The target is the reverse transcriptase/retrotransposon-derived protein RNase H-like domain-containing protein from Austropuccinia psidii MF-1.

Here is the target sequence: MTVYKCKAFESLRQALTTAPLLLMPDFDLRFKLYIDASGDGLGAALHQAQIINDKPMEGPIFFISRKIKPTEARYGASQIKLLCLACALKKLDYFLEGCVLEVITDCNTVKSL

And here is our starting design, a 63-residue minibinder: PPRWVPLITKDGNLLLINVSSSVKVEIIEQIADDEYRIRINGQEFTVRMTEEQLEEFLREVLN

Predicted structure:
Amino acid sequence: MTVYKCKAFESLRQALTTAPLLLMPDFDLRFKLYIDASGDGLGAALHQAQIINDKPMEGPIFFISRKIKPTEARYGASQIKLLCLACALKKLDYFLEGCVLEVITDCNTVKSL
Amino acid sequence: PPRWVPLITKDGNLLLINVSSSVKVEIIEQIADDEYRIRINGQEFTVRMTEEQLEEFLREVLN
């Protein structure tokens, strides 16, 4: 169906033109790491609050994701969130050398290190 | 390899400092026995730590 093919093309075009706006990192400012982990996967978003054109703006810089492994399916909620943080820190350690990172989470175990 | 040194803000948020020779730390004031205002790389934080914990933190970051 011709109409069917046109819809598929429009969906692809819209996906390519609606990608999130990413900020360039400012390595003199602190970063924020939002972690979100579940039994389906580990996810993290690196953000930063910047002053752009005299206006405060917070936005994403980088996204990290990984599927949960079968051996990790037994972890409790707090354990899976700590794993998510550890995985994210390993991926970020050289990128954020000498930087300050604030971890944003509702998990008290992560906050109490 | 880089290492992350933790701090806890007055509000209970976790801060992680990725230690390198470029990290600059200033102690601005002691607000209470377990509360300090500090500046790290130009950003100010109020952190919950004792004097002993602060000395250990400085040893970890500046060495």
């Amino acid at each position: 169906m011709t109409v069917y093919k046109c819809k598929a093309f429009e969906s692809l075009r819209q996906a390519l033109t609606t990608a999130p706006l990413l900020l360039m990192p400012d390595f003199d400012l602190r970063f924020k790491l939002y972690i979100d982990a579940s039994g389906d996967g580990l996810g993290a978003a690196l953000h930063q609050a910047q002053i752009i054109n005299d206006k405060p703006m917070e936005g994403p810089i980088f996204f990290i994701s990984r599927k949960i492994k079968p051996t990790e399916a037994r972890y409790g909620a707090s354990q899976i969130k700590l794993l998510c943080l550890a995985c994210a820190l390993k991926k970020l350690d050289y990128f954020l050398e000498g930087c300050v990172l604030e971890v944003i989470t509702d998990c008290n175990t992560v906050k109490s290190l | 390899p880089p290492r992350w040194v933790p701090l806890i803000t007055k509000d209970g948020n976790l801060l992680l400092i990725n230690v390198s020779s470029s990290v600059k730390v200033e102690i601005i004031e002691q607000i209470a026995d377990d509360e300090y205002r500090i500046r790290i790389n130009g950003q100010e934080f109020t952190v919950r730590m004792t004097e002993e914990q602060l000395e250990e933190f400085l040893r970890e970051v500046l060495n």

Every structure and outcome here is a computed prediction, with no measured affinity behind it.

The first trial makes V23F/N41M in the starting design, and predicted affinity falls. Binder V23 rests against target G98, while binder N41 hydrogen-bonds to that glycine's backbone. The phenylalanine finds no lasting contact, and the methionine, whose side chain cannot donate a hydrogen bond, only grazes G98. The lost bond is a plausible cost. The starting design remains the template, meaning the best design so far, on which the next trial is built.

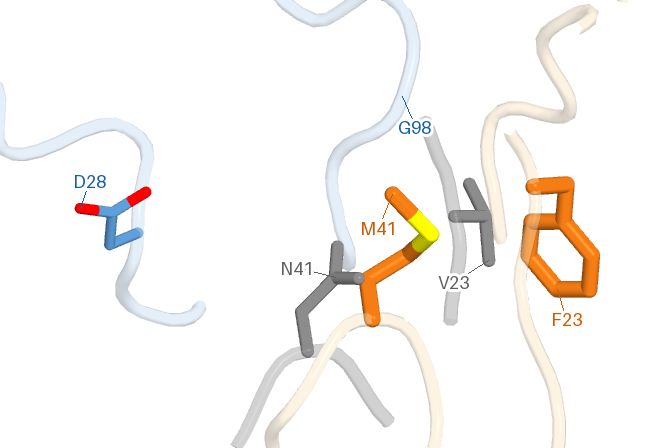
Binder mutations N41M and V23F near target D28 and G98, with old side chains in gray, new ones in orange and target residues in blue. In every panel, a dashed line is a polar contact in that particular model; the discussion ignores those that don't recur across predictions.

Next comes W4V/Q43W, which is predicted to bind far more weakly. In the template, binder W4 lies across target L89, D93, L96 and L101, and binder Q43 meets target L29. The mutant cannot be placed reliably, so we have no new contacts to read. Valine may be too small for that largely hydrophobic patch, but either mutation could be responsible.

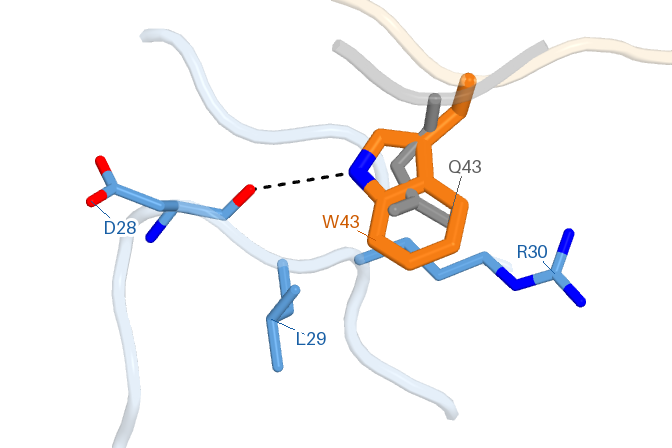
Binder mutation Q43W beside target D28, L29 and R30.

With N13E/N18L, predicted affinity falls sharply. Binder N13 hydrogen-bonds to target E102, and the side chain of binder N18 bonds to the backbone of target D93 and L96. Again the mutant's placement is uncertain, so we reason from chemistry: glutamate may repel E102, and leucine has no amide to offer the target backbone.

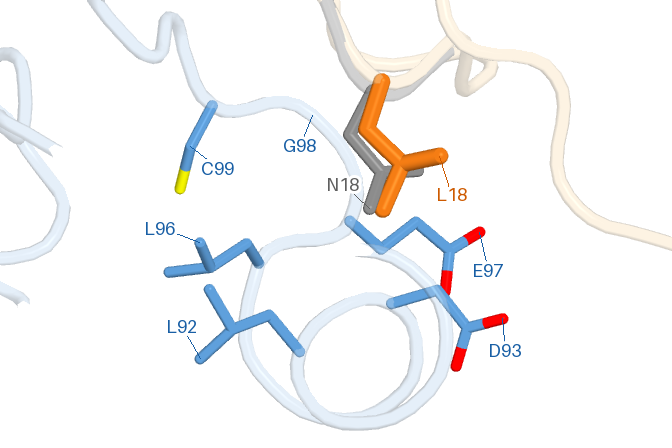
Binder mutation N18L among target L92, D93, L96, E97, G98 and C99.

The fourth trial, I17V/S20N, is predicted to bind more tightly. Shortening binder residue 17 leaves it just brushing target C99 and V100, while N20 leans on target E97 as the serine does. Nearby, binder L15 gains contact with target V100, and binder L14 loses target V110. These shifts do not clearly explain the gain. Both mutations go into the template.

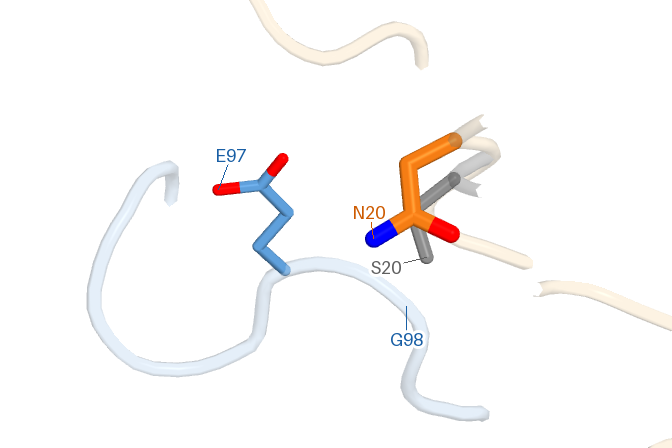
Binder mutation S20N next to target E97 and G98.

Now take I8W/N20H, which leaves predicted affinity about the same. Binder I8 hardly reaches target K111, whereas tryptophan hydrogen-bonds to its backbone, and the histidine touches target G98 as well as E97. But binder N13 and L15 lose their packing against target E102 and V100, respectively. Gains and losses may cancel, and we keep the template.

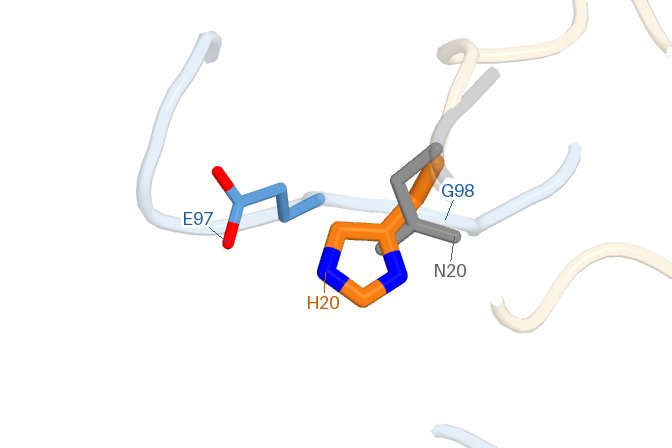
Binder mutation N20H next to target E97 and G98.

I8L/I40D is predicted to be very harmful. Binder residue 8 stays at the fringe of target K111, but the contact between binder I40 and target V100 all but disappears with aspartate. Contacts around target D93 and G98 also rearrange. A likely problem is the charge beside a hydrophobic valine, which offers a carboxylate nothing in return for displaced water.

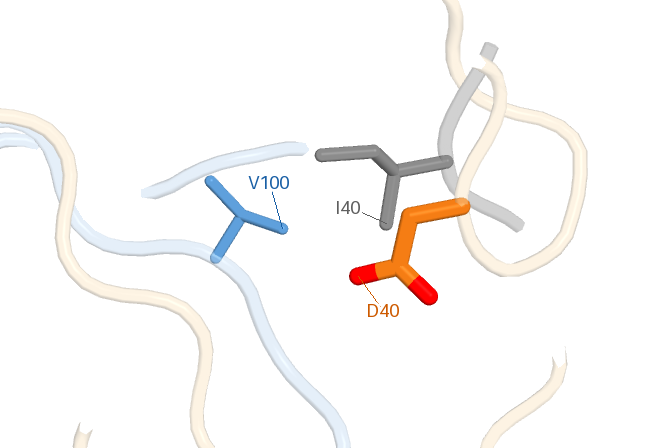
Binder mutation I40D opposite target V100.

In the seventh trial we have V23T/Q43L, and predicted affinity rises. In the template, binder Q43 touches target L29 and hydrogen-bonds to the backbone of target R30. Leucine gives up that bond and nestles against both residues, suggesting that nonpolar contact suits this loop. T23 lets go of target G98, so that contact appears dispensable. We cannot divide the credit, and both mutations join the template.

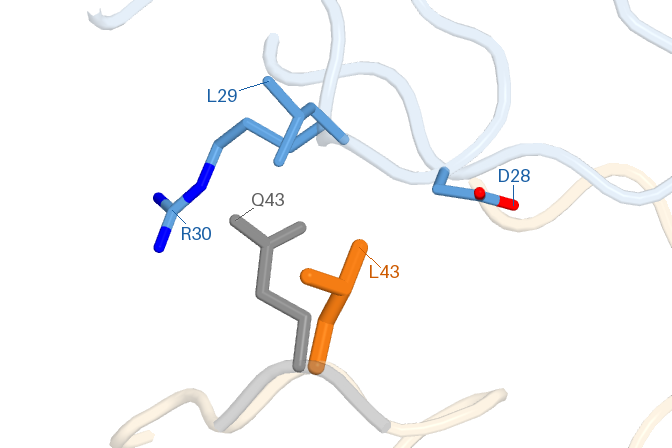
Binder mutation Q43L beside target D28, L29 and R30.

On this template, N13H/F45L is predicted to bind more weakly. Histidine keeps a hydrogen bond to target E102, though it no longer packs there. Binder F45 spans target R30 and V100, while leucine reaches only V100. Its binder neighbors I40 and L43 also lose target V100 and L29, respectively, so the ring may help organize this cluster. New contacts elsewhere apparently do not compensate.

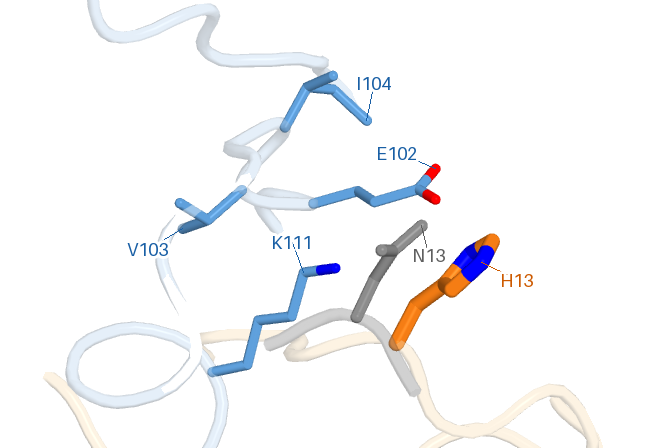
Binder mutation N13H with target E102, V103, I104 and K111.

For L15F/N18H, predicted affinity falls a long way. Binder F15 adds target R30 to the leucine's contacts with V100 and E102. H18 keeps the main-chain pairing and trades the bond to target L96 for bonds to the D93 side chain and G98 backbone. Meanwhile, binder N13 loses target E102, and binder P2 loses target Y94. Perhaps the larger rings unsettle the wider fit, although the local contacts alone would not suggest such a drop.

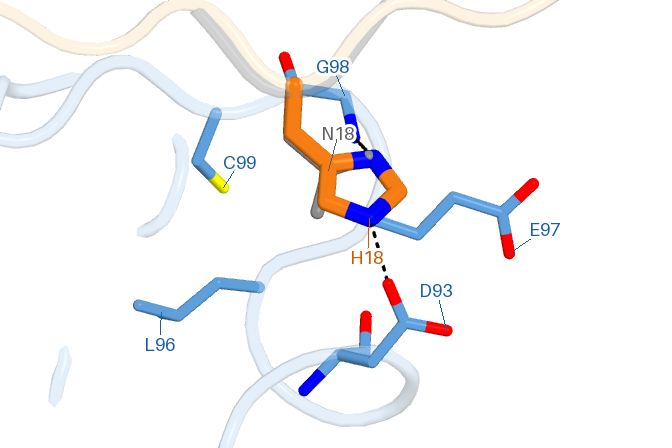
Binder mutation N18H among target D93, L96, E97, G98 and C99.

The tenth trial, L43Q/F45L, is predicted to be harmful. The restored glutamine keeps the contacts with target L29 and R30, reaches V100, and hydrogen-bonds to the backbone of target D28 and R30. Yet binder L45 again misses target R30, and binder N18 loses its bond to target L96. Suspicion falls on F45L, though we have not seen it alone.

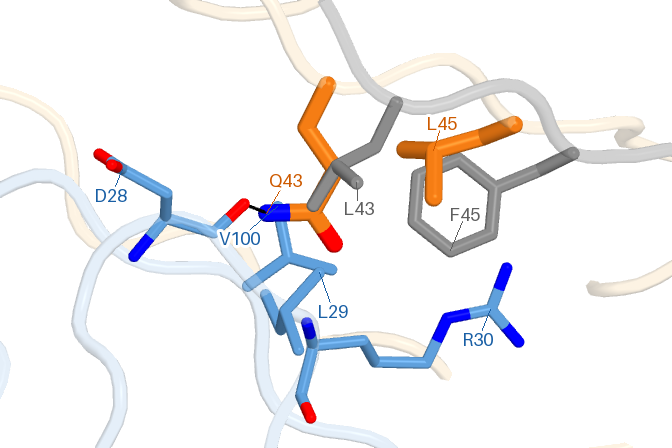
Binder mutations L43Q and F45L with target D28, L29, R30 and V100.

When we make I8L/N13Q, predicted affinity falls. Binder residue 8 remains marginal to target K111. Glutamine, one methylene longer than N13, loses the hydrogen bond to target E102 and merely skims E102, V103 and I104. The amide is the same, so its placement seems to matter.

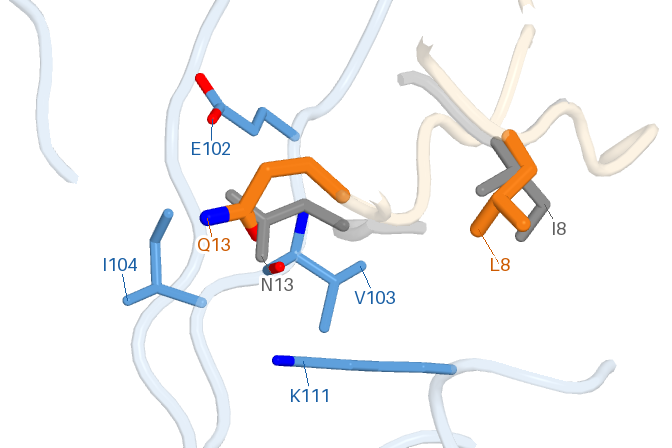
Binder mutations N13Q and I8L with target E102, V103, I104 and K111.

G12Y/L14V gives a design predicted to bind more weakly. For all its bulk, tyrosine engages target K111 scarcely more than glycine does. Binder V14 preserves the main-chain bond to target V103, but exchanges the leucine's packing against V103 and L113 for K111. Valine may lack the reach for those hydrophobic partners. The bond from binder N18 to target L96 goes too.

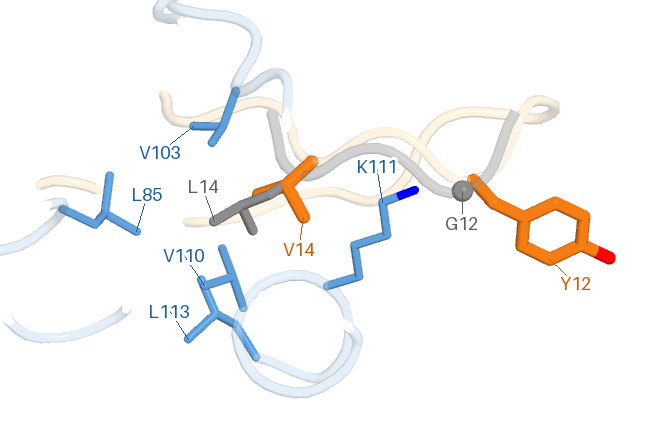
Binder mutations L14V and G12Y with target L85, V103, V110, K111 and L113.

Moving to L15Q/F45M, we see predicted affinity fall. Binder Q15 stays against target E102 and gains a hydrogen bond to target R30, but leaves V100. Methionine only skirts the target's R30 and V100, where phenylalanine sits firmly. Both mutations thus withdraw cover from V100, which probably outweighs the new bond.

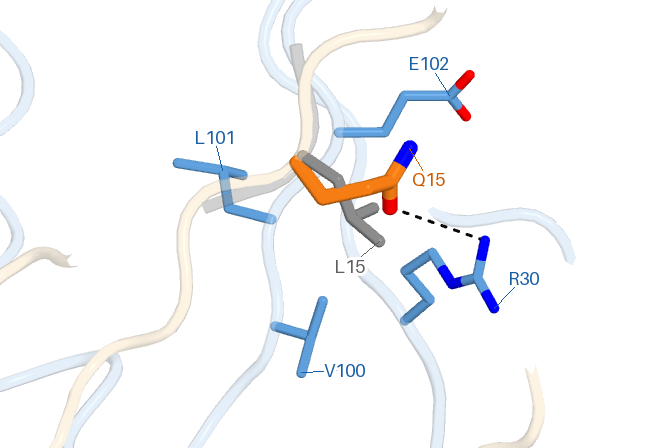
Binder mutation L15Q near target R30, V100, L101 and E102.

The fourteenth trial is W4L/F45E, and it is predicted to be strongly harmful. Binder W4 by now spreads over target L89, L92, L96 and L101, and leucine retains only L89. Binder E45 forms a salt bridge with target R30 but gives up the ring's packing against R30 and V100. Pairing charges seems a poor exchange for so much hydrophobic contact.

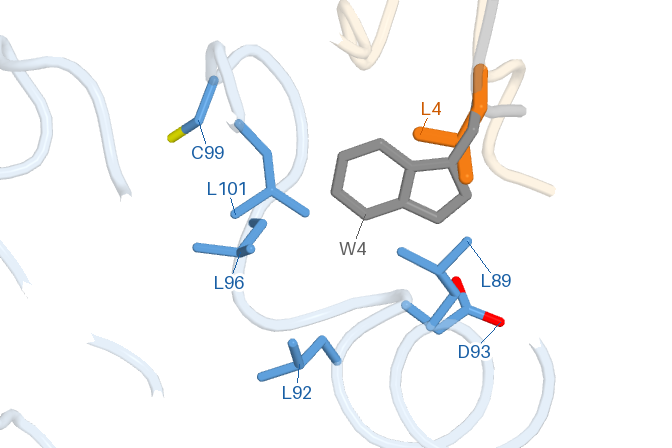
Binder mutation W4L among target L89, L92, D93, L96, C99 and L101.

With P2M/V17M, the design is predicted to bind much more weakly. Binder P2 sits against target D93 and Y94, while methionine shifts to D93 and E97. At binder position 17, the longer side chain makes only glancing contact with target V100 and C99, and neighboring N18 loses its bond to target L96 while gaining others. Flexible methionines may poorly replace a rigid proline and a strand-favoring valine.

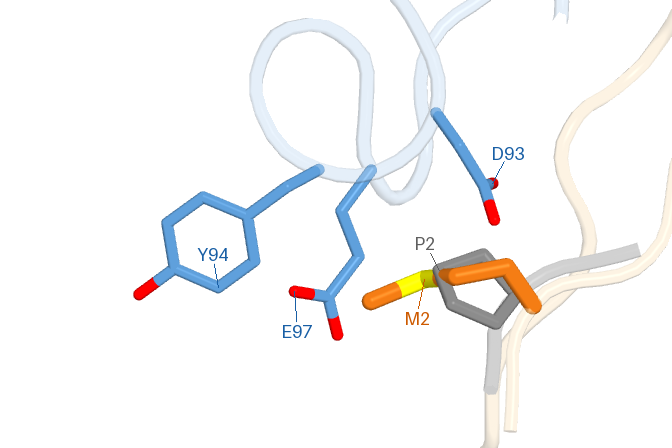
Binder mutation P2M beside target D93, Y94 and E97.

Then we have L16R/E44V, where predicted affinity falls steeply. Binder residue 44 is only just in reach of target R30 either way. R16 keeps the main-chain bond to target L101 and the contact with L89, but loses V103, and binder N13 and N18 lose their bonds to target E102 and L96. The likeliest cause is a positive charge forced into hydrophobic surroundings.

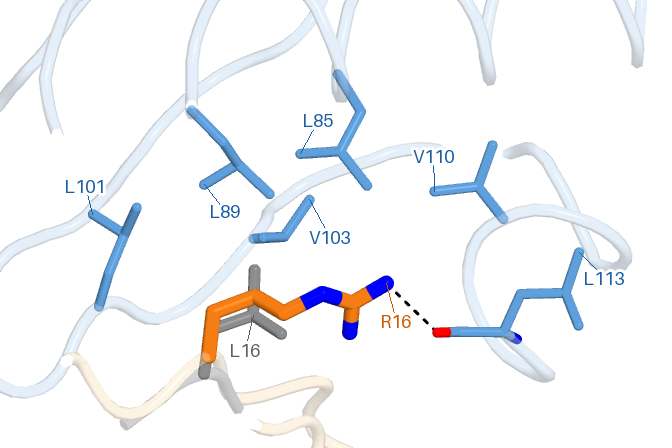
Binder mutation L16R among target L85, L89, L101, V103, V110 and L113.

T9H/L16F is predicted to be harmless, with no clear gain. Binder residue 9 stays peripheral, moving from near target E102 to near target R30. F16 keeps the leucine's contacts and adds target L85, while binder L14 shifts its packing from target V103 to V110 and K111. The site appears to accept a larger nonpolar group, but the template stays as it is.

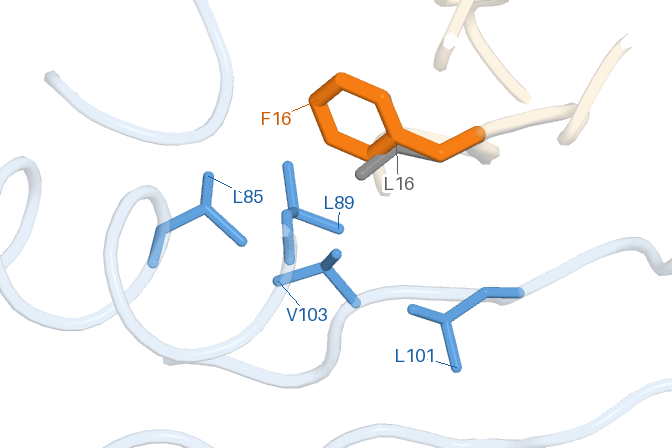
Binder mutation L16F among target L85, L89, L101 and V103.

In the eighteenth trial, N20S/F45Y, predicted affinity falls. Serine loosens the binder's contact with target E97, while tyrosine still lies against target R30 and V100, as phenylalanine does. The cost could come from the shorter residue 20 or from the added hydroxyl on the ring; the contacts do not settle it.

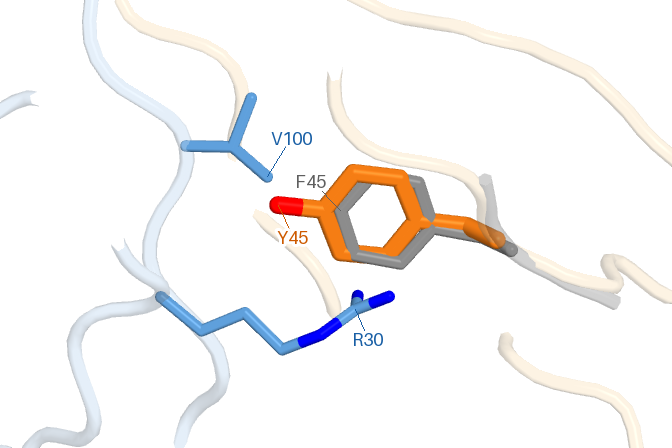
Binder mutation F45Y against target R30 and V100.

The best design overall is therefore the template from the seventh trial. It carries I17V/S20N/V23T/Q43L, has a confidently modelled interface, and is predicted to bind far more tightly than the start.

Here is its sequence: PPRWVPLITKDGNLLLVNVNSSTKVEIIEQIADDEYRIRINGLEFTVRMTEEQLEEFLREVLN

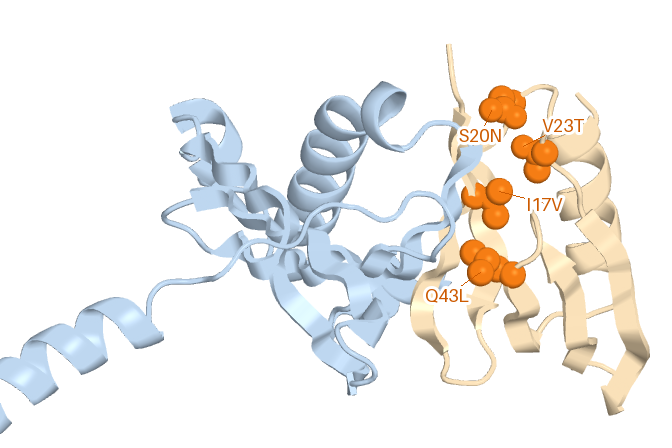
The whole final complex, with the target in pale blue, the binder in pale orange and side chains that differ from the start as orange spheres.

So what does this target want from a binder? Since the mutations come in pairs, preferences at single positions are inferences. The predictions favor a binder strand paired with the target's strand, with main-chain hydrogen bonds from binder L14, L16 and N18 to target V103, L101, and G98 and C99, respectively. At its ends they favor short amides: binder N13 for target E102, and binder N18 for the backbone of target D93 and L96. Asparagine also suits binder positions 20 and 41, beside target E97 and G98.

Around that strand, they favor hydrophobic cover. Binder position 4 calls for tryptophan over the target's leucine patch, position 14 for leucine, and position 16 for leucine or phenylalanine. Binder L15, V17, I40 and F45 surround target V100, L43 extends the cover to target L29 and R30, and P2 rests on target D93 and Y94.

The predictions argue against charges at binder positions 16, 40 and 45, smaller side chains at 4, 14 and 45, replacing the asparagines at 13 and 18, and methionines at 2 and 17 together. Where a new hydrogen bond or salt bridge comes at the expense of hydrophobic cover, they generally favor keeping the cover.